A loop tryptophan, next to two leucines and near several arginines, was the most distinctive residue of this site on the target, a zinc ribbon domain-containing protein. The starting design was a 71-residue minibinder with four helices. All structures and binding outcomes here came from prediction, and none was measured.

Target sequence: MRDPALVRSIGAPEMPPLRLPSTPEARVPVIAAVLSAIRESDTAFEATSVLRELPGRYLAVRRAVDQRDDARLELYLTPALLEQWRLSRPPEAEQTAGSGDPSVQEARLVWAERLLWEDRLTVGIDSLTTAGEEVHALTEYWTLARRRGVQTPSGPAPTECPSCGAPVGAGEDVCRYCEAELPGALHGWLLDRVDEDVDWYEGPAGFVV

Starting design: SAARAAKVRPILERFEREHPPATPEQQRVFGILRRGLVEGEPPSPEQQREVHALAAANPTWGRLVAQLIAV

This is the structural model for those sequences.
């Protein structure tokens, strides 16, 4: 039976576990400050729009992993994460039949970070996957990275691909004909790591409990 | 990015005058910052880790990095 969690398909990151403050009181002001800083340099950026589009991206990534579609994954994953997946995935001859498509129940922003060369968003994603008659509930944490300076496209979603002119369907983030990225809230954001757990810490500011 | 580089350049110039990079590690990190933030040469992941390691170990460099992040 195929493992429905993306992190089990890709492998654990070689980096230390994510460690975040456990309480909203400790997280919310930091997140708000980072989102505000991003909007000052990228006026079309909206975290709610990222969260709204993310379920479609999640499904596309899960399907591409199942199909071993490296070219598709390159559109969504950082080079580092793509390489980690290529090294950790089973040989195709040993691949089991996939489960059904996951249904994203919720996507919530749990952290945001501004670094020297990139911004990072960490999103908790709750999904359901049906395998036969069993339903598997999963929580996974996606850390998205975007290079500083990249701008969110503004304006309405296009009806034609800006790169090749082909028709664009509603909700598509990649052109079906030329495979160019379509303008959207996830423009420039790439999946950099997937975790099943966060090391939630408590106590005085800056302490790990 | 050209606008950010213009803001970063005087910060690095002042820092170099006030805290000249003395050790080989400090000289390497200063170069990574200048090339990456002023000259448009993206750092490798290893170079990024080296910058953050110095910033964590040395409060003066930590304050520089925090200032550059805010720009």

In the starting model, binder residues I32, L33 and L37 in helix 2, P43 in the following loop, and Q48 and V51 in helix 3 surrounded target W117. From helix 4, V65 and L68 rested against target L116, while I69 lay across target R114, L115 and L116 and made a backbone hydrogen bond to target R148. Binder R4, in helix 1, hydrogen-bonded to the backbone of target L116 and touched R148 despite their shared positive charge.

The L33E+L68K variant was predicted to bind the target far more weakly than the starting design. Binder L33 had contacted target W117, and L68 had contacted target L116. With both leucines replaced, the binder could not be placed reliably. Burying charges against these nonpolar side chains was probably costly, although the two effects were not separated. The starting sequence remained the working design.

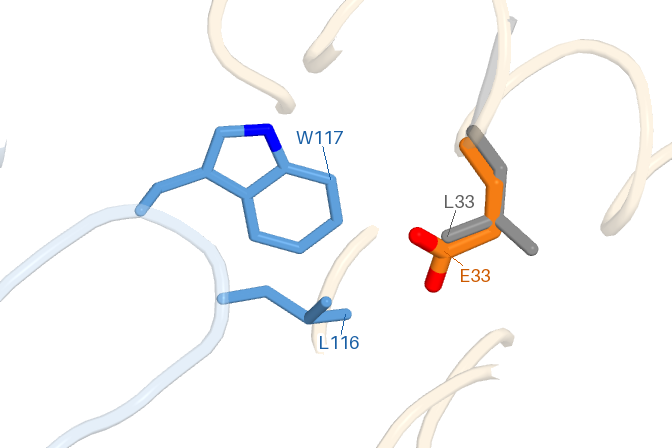
L33E laid onto the earlier pose near target L116 and W117, with the old side chain gray, the new one orange and target residues blue. Only one of the repeated predictions is pictured each time, with dashes for its possible hydrogen bonds; the text counts only contacts that most of the models share.

R4L+P43E weakened predicted binding and was dropped. Binder L4 touched target R148 and G149 but lacked the arginine's hydrogen bond to L116. In the binder loop, E43 stayed against target W117, hydrogen-bonded to it and formed a salt bridge with target R147. New hydrogen bonds also linked binder S1 to target G149, and the backbones of binder G36 and E41 to R147, while I32 and L33 came away from W117. The added polar contacts apparently did not repay the losses.

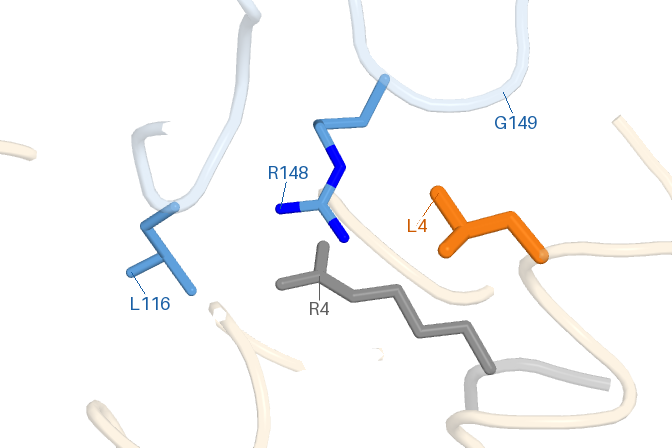
R4L with target L116, R148 and G149.

I32W+P42E was a predicted improvement and became the working design. Binder P42 had made no lasting contact, whereas E42 lay against target W117 and formed a salt bridge with target R147. In helix 2, W32 only grazed W117, which the isoleucine had pressed against, and L33 lost its packing there too. Binder H52 gained contact with target L115 and L116. Pairing a carboxylate with the arginine was a plausible source of the gain, but this variant alone could not assign the credit.

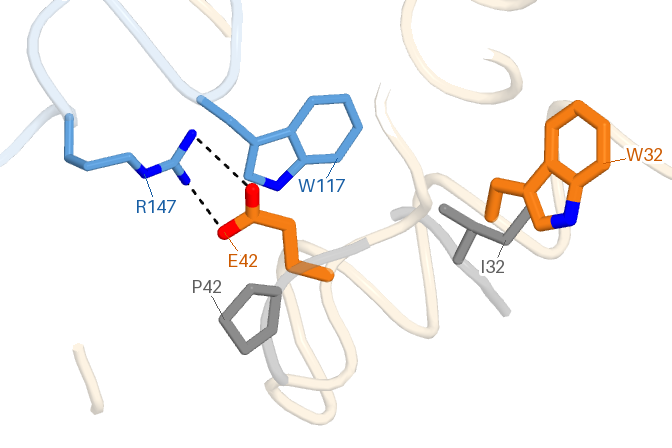
I32W+P42E with target W117 and R147.

When P43A was introduced into the working design, modelled binding was greatly weakened, so the proline stayed. Binder A43 still touched target W117. Neighboring E42 shifted its packing from W117 to target R147, and binder H52 lost contact with target L115. These changes seemed small for so large an effect. Proline restricts the backbone and may have held the loop in a shape that fitted the tryptophan.

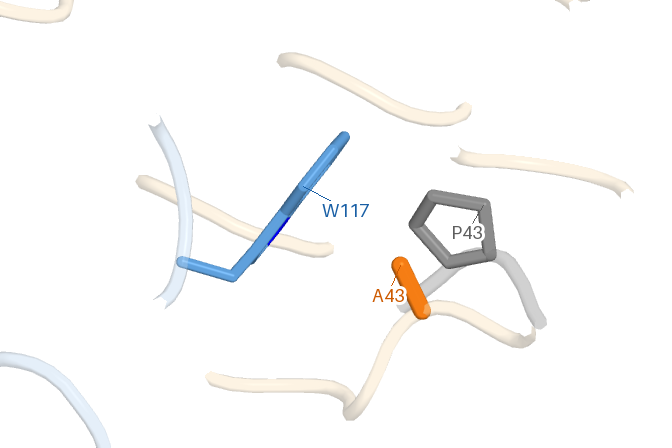
P43A with target W117.

The H52Y variant was computed to bind more strongly and was carried forward. Like the histidine, this helix 3 tyrosine sat against target L115 and L116, but it also hydrogen-bonded to the L116 backbone. The backbone of binder G36 gained a hydrogen bond to target W117. Tyrosine probably suited the spot because its ring could cover the leucines while its hydroxyl reached the main chain.

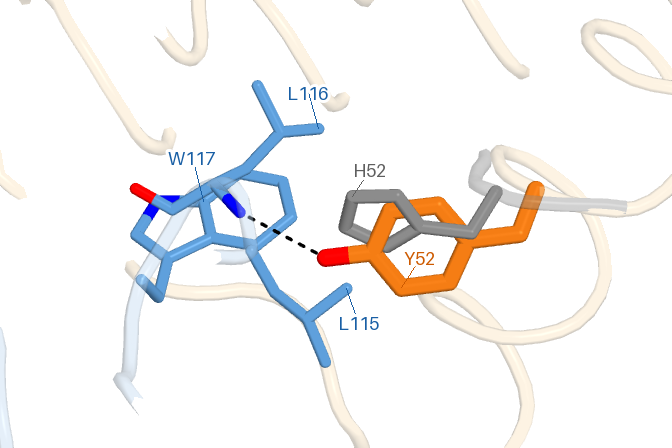
H52Y with target L115, L116 and W117.

R4W lowered predicted affinity and was not kept. Binder W4 only brushed target L116 and R148, and the hydrogen bond to the L116 backbone disappeared, although binder L37 gained contact with L116. Both variants that replaced R4 had lost this bond and fared worse, suggesting that it outweighed any repulsion from R148.

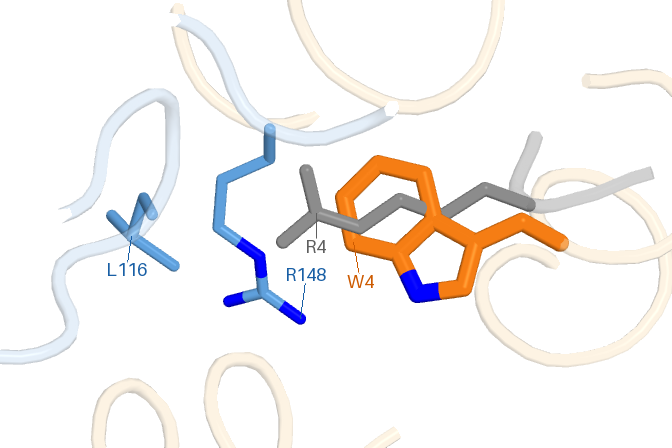
R4W with target L116 and R148.

L33F+L37I, in helix 2, was a predicted impairment and was set aside. Binder F33 settled against target W117, which L33 had only skimmed, and I37 kept the leucine's contact with it. Binder E42, V51 and L68 gained packing on target R147, W117 and L116, respectively. The contacts did not explain the decline. Crowding by the phenyl ring or a poorer helical fit for the branched isoleucine was possible.

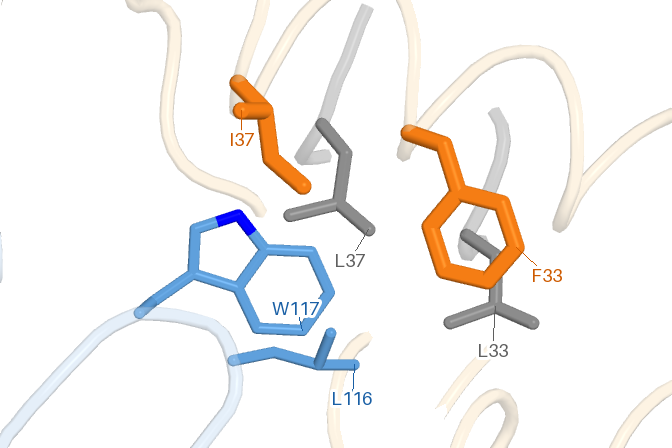
L33F+L37I with target L116 and W117.

With Q48G+V65L in the working design, expected binding fell sharply, and the pair was rejected. Binder Q48 had lain against target W117, but G48 made no stable contact. In helix 4, L65 touched target L116 as the valine had. Glycine probably uncovered part of the tryptophan and may have loosened helix 3, though a cost from the larger leucine could not be excluded.

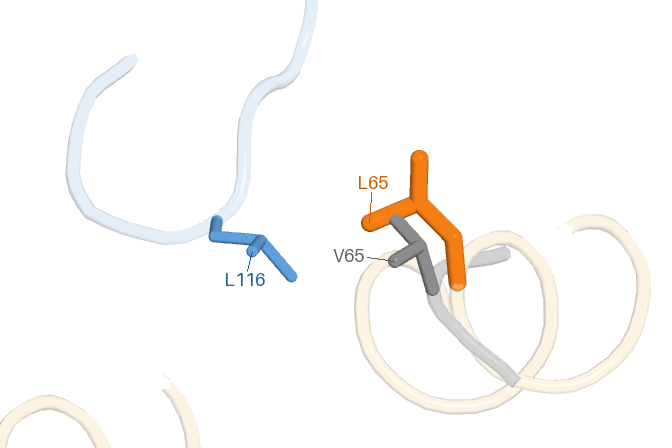
V65L with target L116.

All told, the Q27K variant was predicted to bind about as well as the working design, which stayed unchanged. Neither side chain at this helix 2 position engaged the target, so the added charge presumably had no partner there.

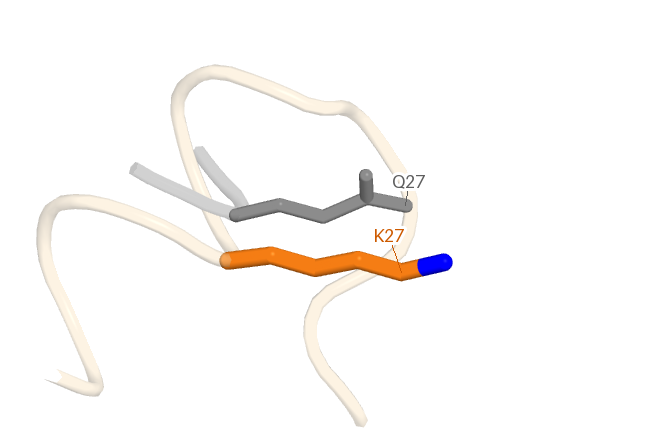
Q27K, with no target residue close enough to draw.

R14E had essentially no effect on computed binding and was not adopted. It reversed a charge in binder helix 1, but neither the arginine nor the glutamate held a contact with the target.

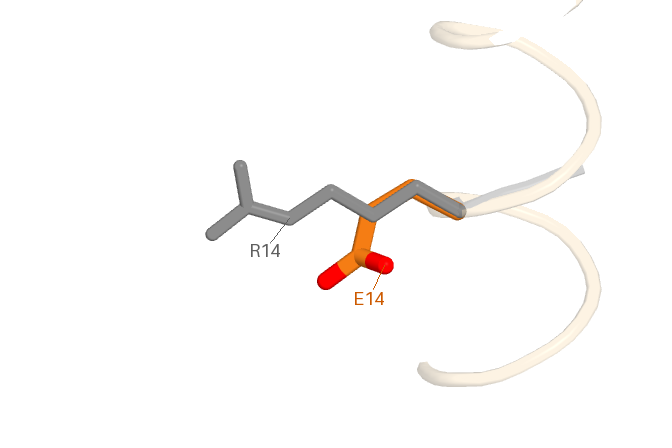
R14E, with no target residue within drawing range.

E25V+T60V was a wash in the predictions and was left out. The mutations put valines in place of polar residues in binder helices 2 and 4, at positions that lay outside the interface both before and after.

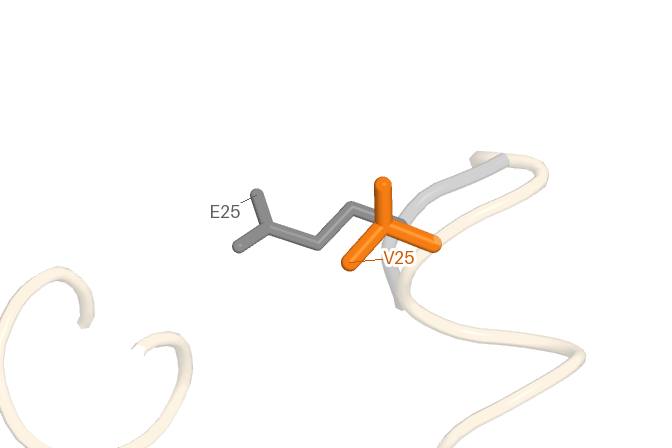
E25V, with no target residue near enough to show.

When E46A+W61Y was introduced, predicted binding was essentially unchanged, and neither mutation was retained. The pair removed a charge from binder helix 3 and shrank an aromatic residue in helix 4. Neither position made a persistent target contact in either form.

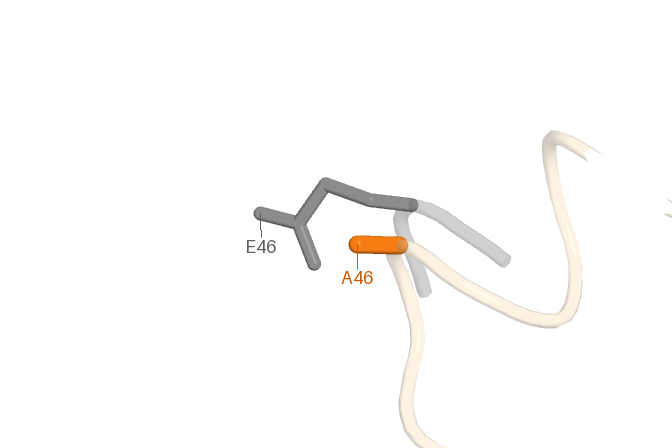
E46A, with no target residue close enough to appear.

The Q48W+Y52M variant was expected to bind far more weakly and was discarded. Binder Q48 had flanked target W117, while Y52 had covered target L115 and L116 and bonded to the L116 backbone. The variant gave no dependable pose, so its contacts were unknown. Methionine lacks the tyrosine's hydroxyl, and a tryptophan at 48 may have been too bulky. Either could have disrupted the fit of helix 3.

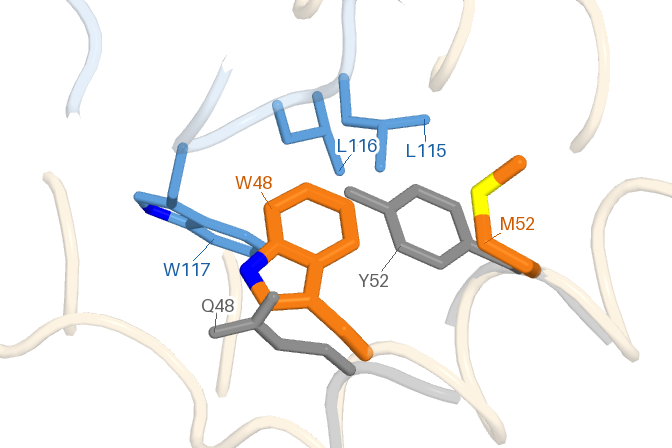
Q48W+Y52M laid onto the earlier pose, with target L115, L116 and W117.

W32I+T60V made little difference to modelled binding, and the working design stood. The restored binder I32 touched target W117 as lightly as W32 had, and V60 stayed off the interface. Binder E42 lost its packing on W117 but kept its salt bridge to target R147. This suggested that the earlier gain from I32W+P42E owed more to the glutamate.

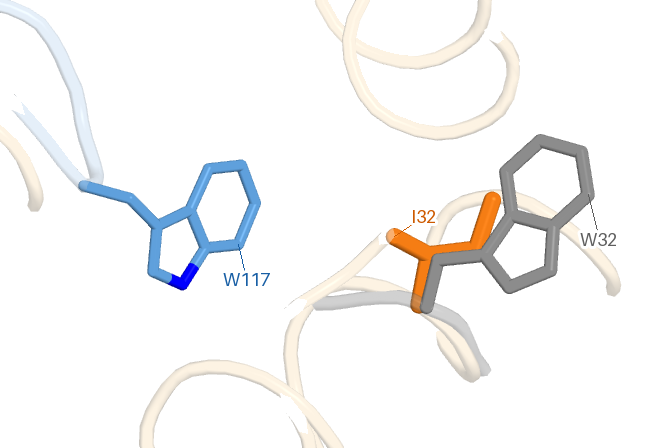
W32I, from W32I+T60V, with target W117.

W32I+N58D came out about even in predicted binding and was not taken forward. Binder position 58, in a loop, had no regular target contact as asparagine or aspartate. Again I32 only grazed target W117 and E42 stopped packing against it, so neither that packing nor a tryptophan at 32 appeared necessary.

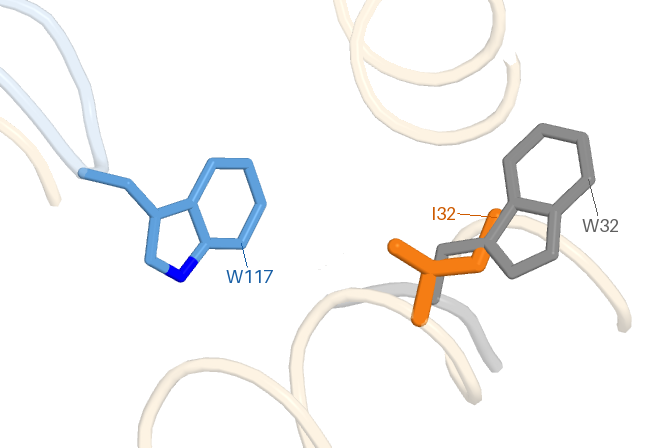
W32I, from W32I+N58D, with target W117.

Introducing Q48K+Y52D weakened computed binding, so the working design was kept. Binder K48 still lay against target W117, plausibly through its long aliphatic stem. D52 lost the tyrosine's packing on target L115 and L116 along with its hydrogen bond, and the bond from binder G36 to W117 also went. A short, charged aspartate probably suited the leucines poorly, although it was not tested without the lysine.

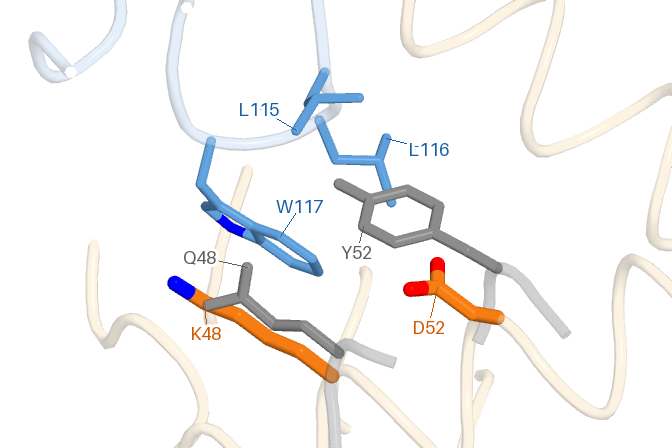
Q48K+Y52D with target L115, L116 and W117.

The best design overall carried I32W+P42E+H52Y. It was predicted to bind far better than the starting design, and its interface was modelled with confidence.

Final design: SAARAAKVRPILERFEREHPPATPEQQRVFGWLRRGLVEGEEPSPEQQREVYALAAANPTWGRLVAQLIAV

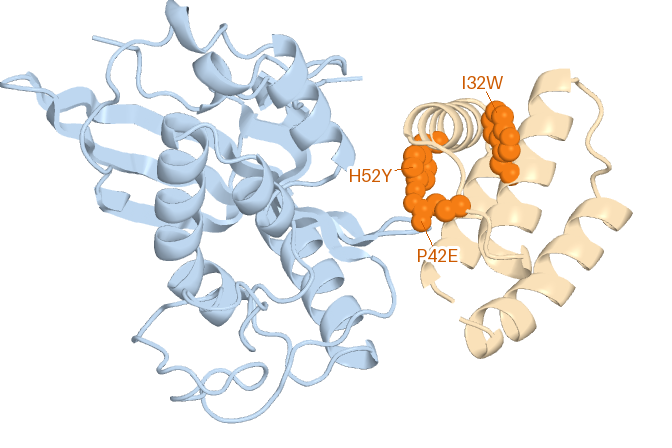
The final complex, with the target pale blue, the binder pale orange and the side chains changed by I32W+P42E+H52Y as orange spheres.

The predictions favored a binder that enclosed target W117, covered L115 and L116, and hydrogen-bonded to that loop. Around the tryptophan, this meant a nonpolar residue at binder position 37, proline at 43, a side chain with glutamine's reach at 48 and the backbone of G36, with glutamate at 42 to pair with target R147. Over the leucines, it meant tyrosine at binder position 52 and aliphatic residues at 65 and 69, with Y52 and R4 both bonding to the target's L116 backbone.

The predictions disfavored replacing binder R4, P43 or Y52. They also went against paired mutations that put charges at 33 and 68, phenylalanine at 33 with isoleucine at 37, or glycine at 48 with leucine at 65. Position 32 accepted isoleucine or tryptophan, the mutations away from the interface changed little, and extra contacts alone did not ensure stronger predicted binding.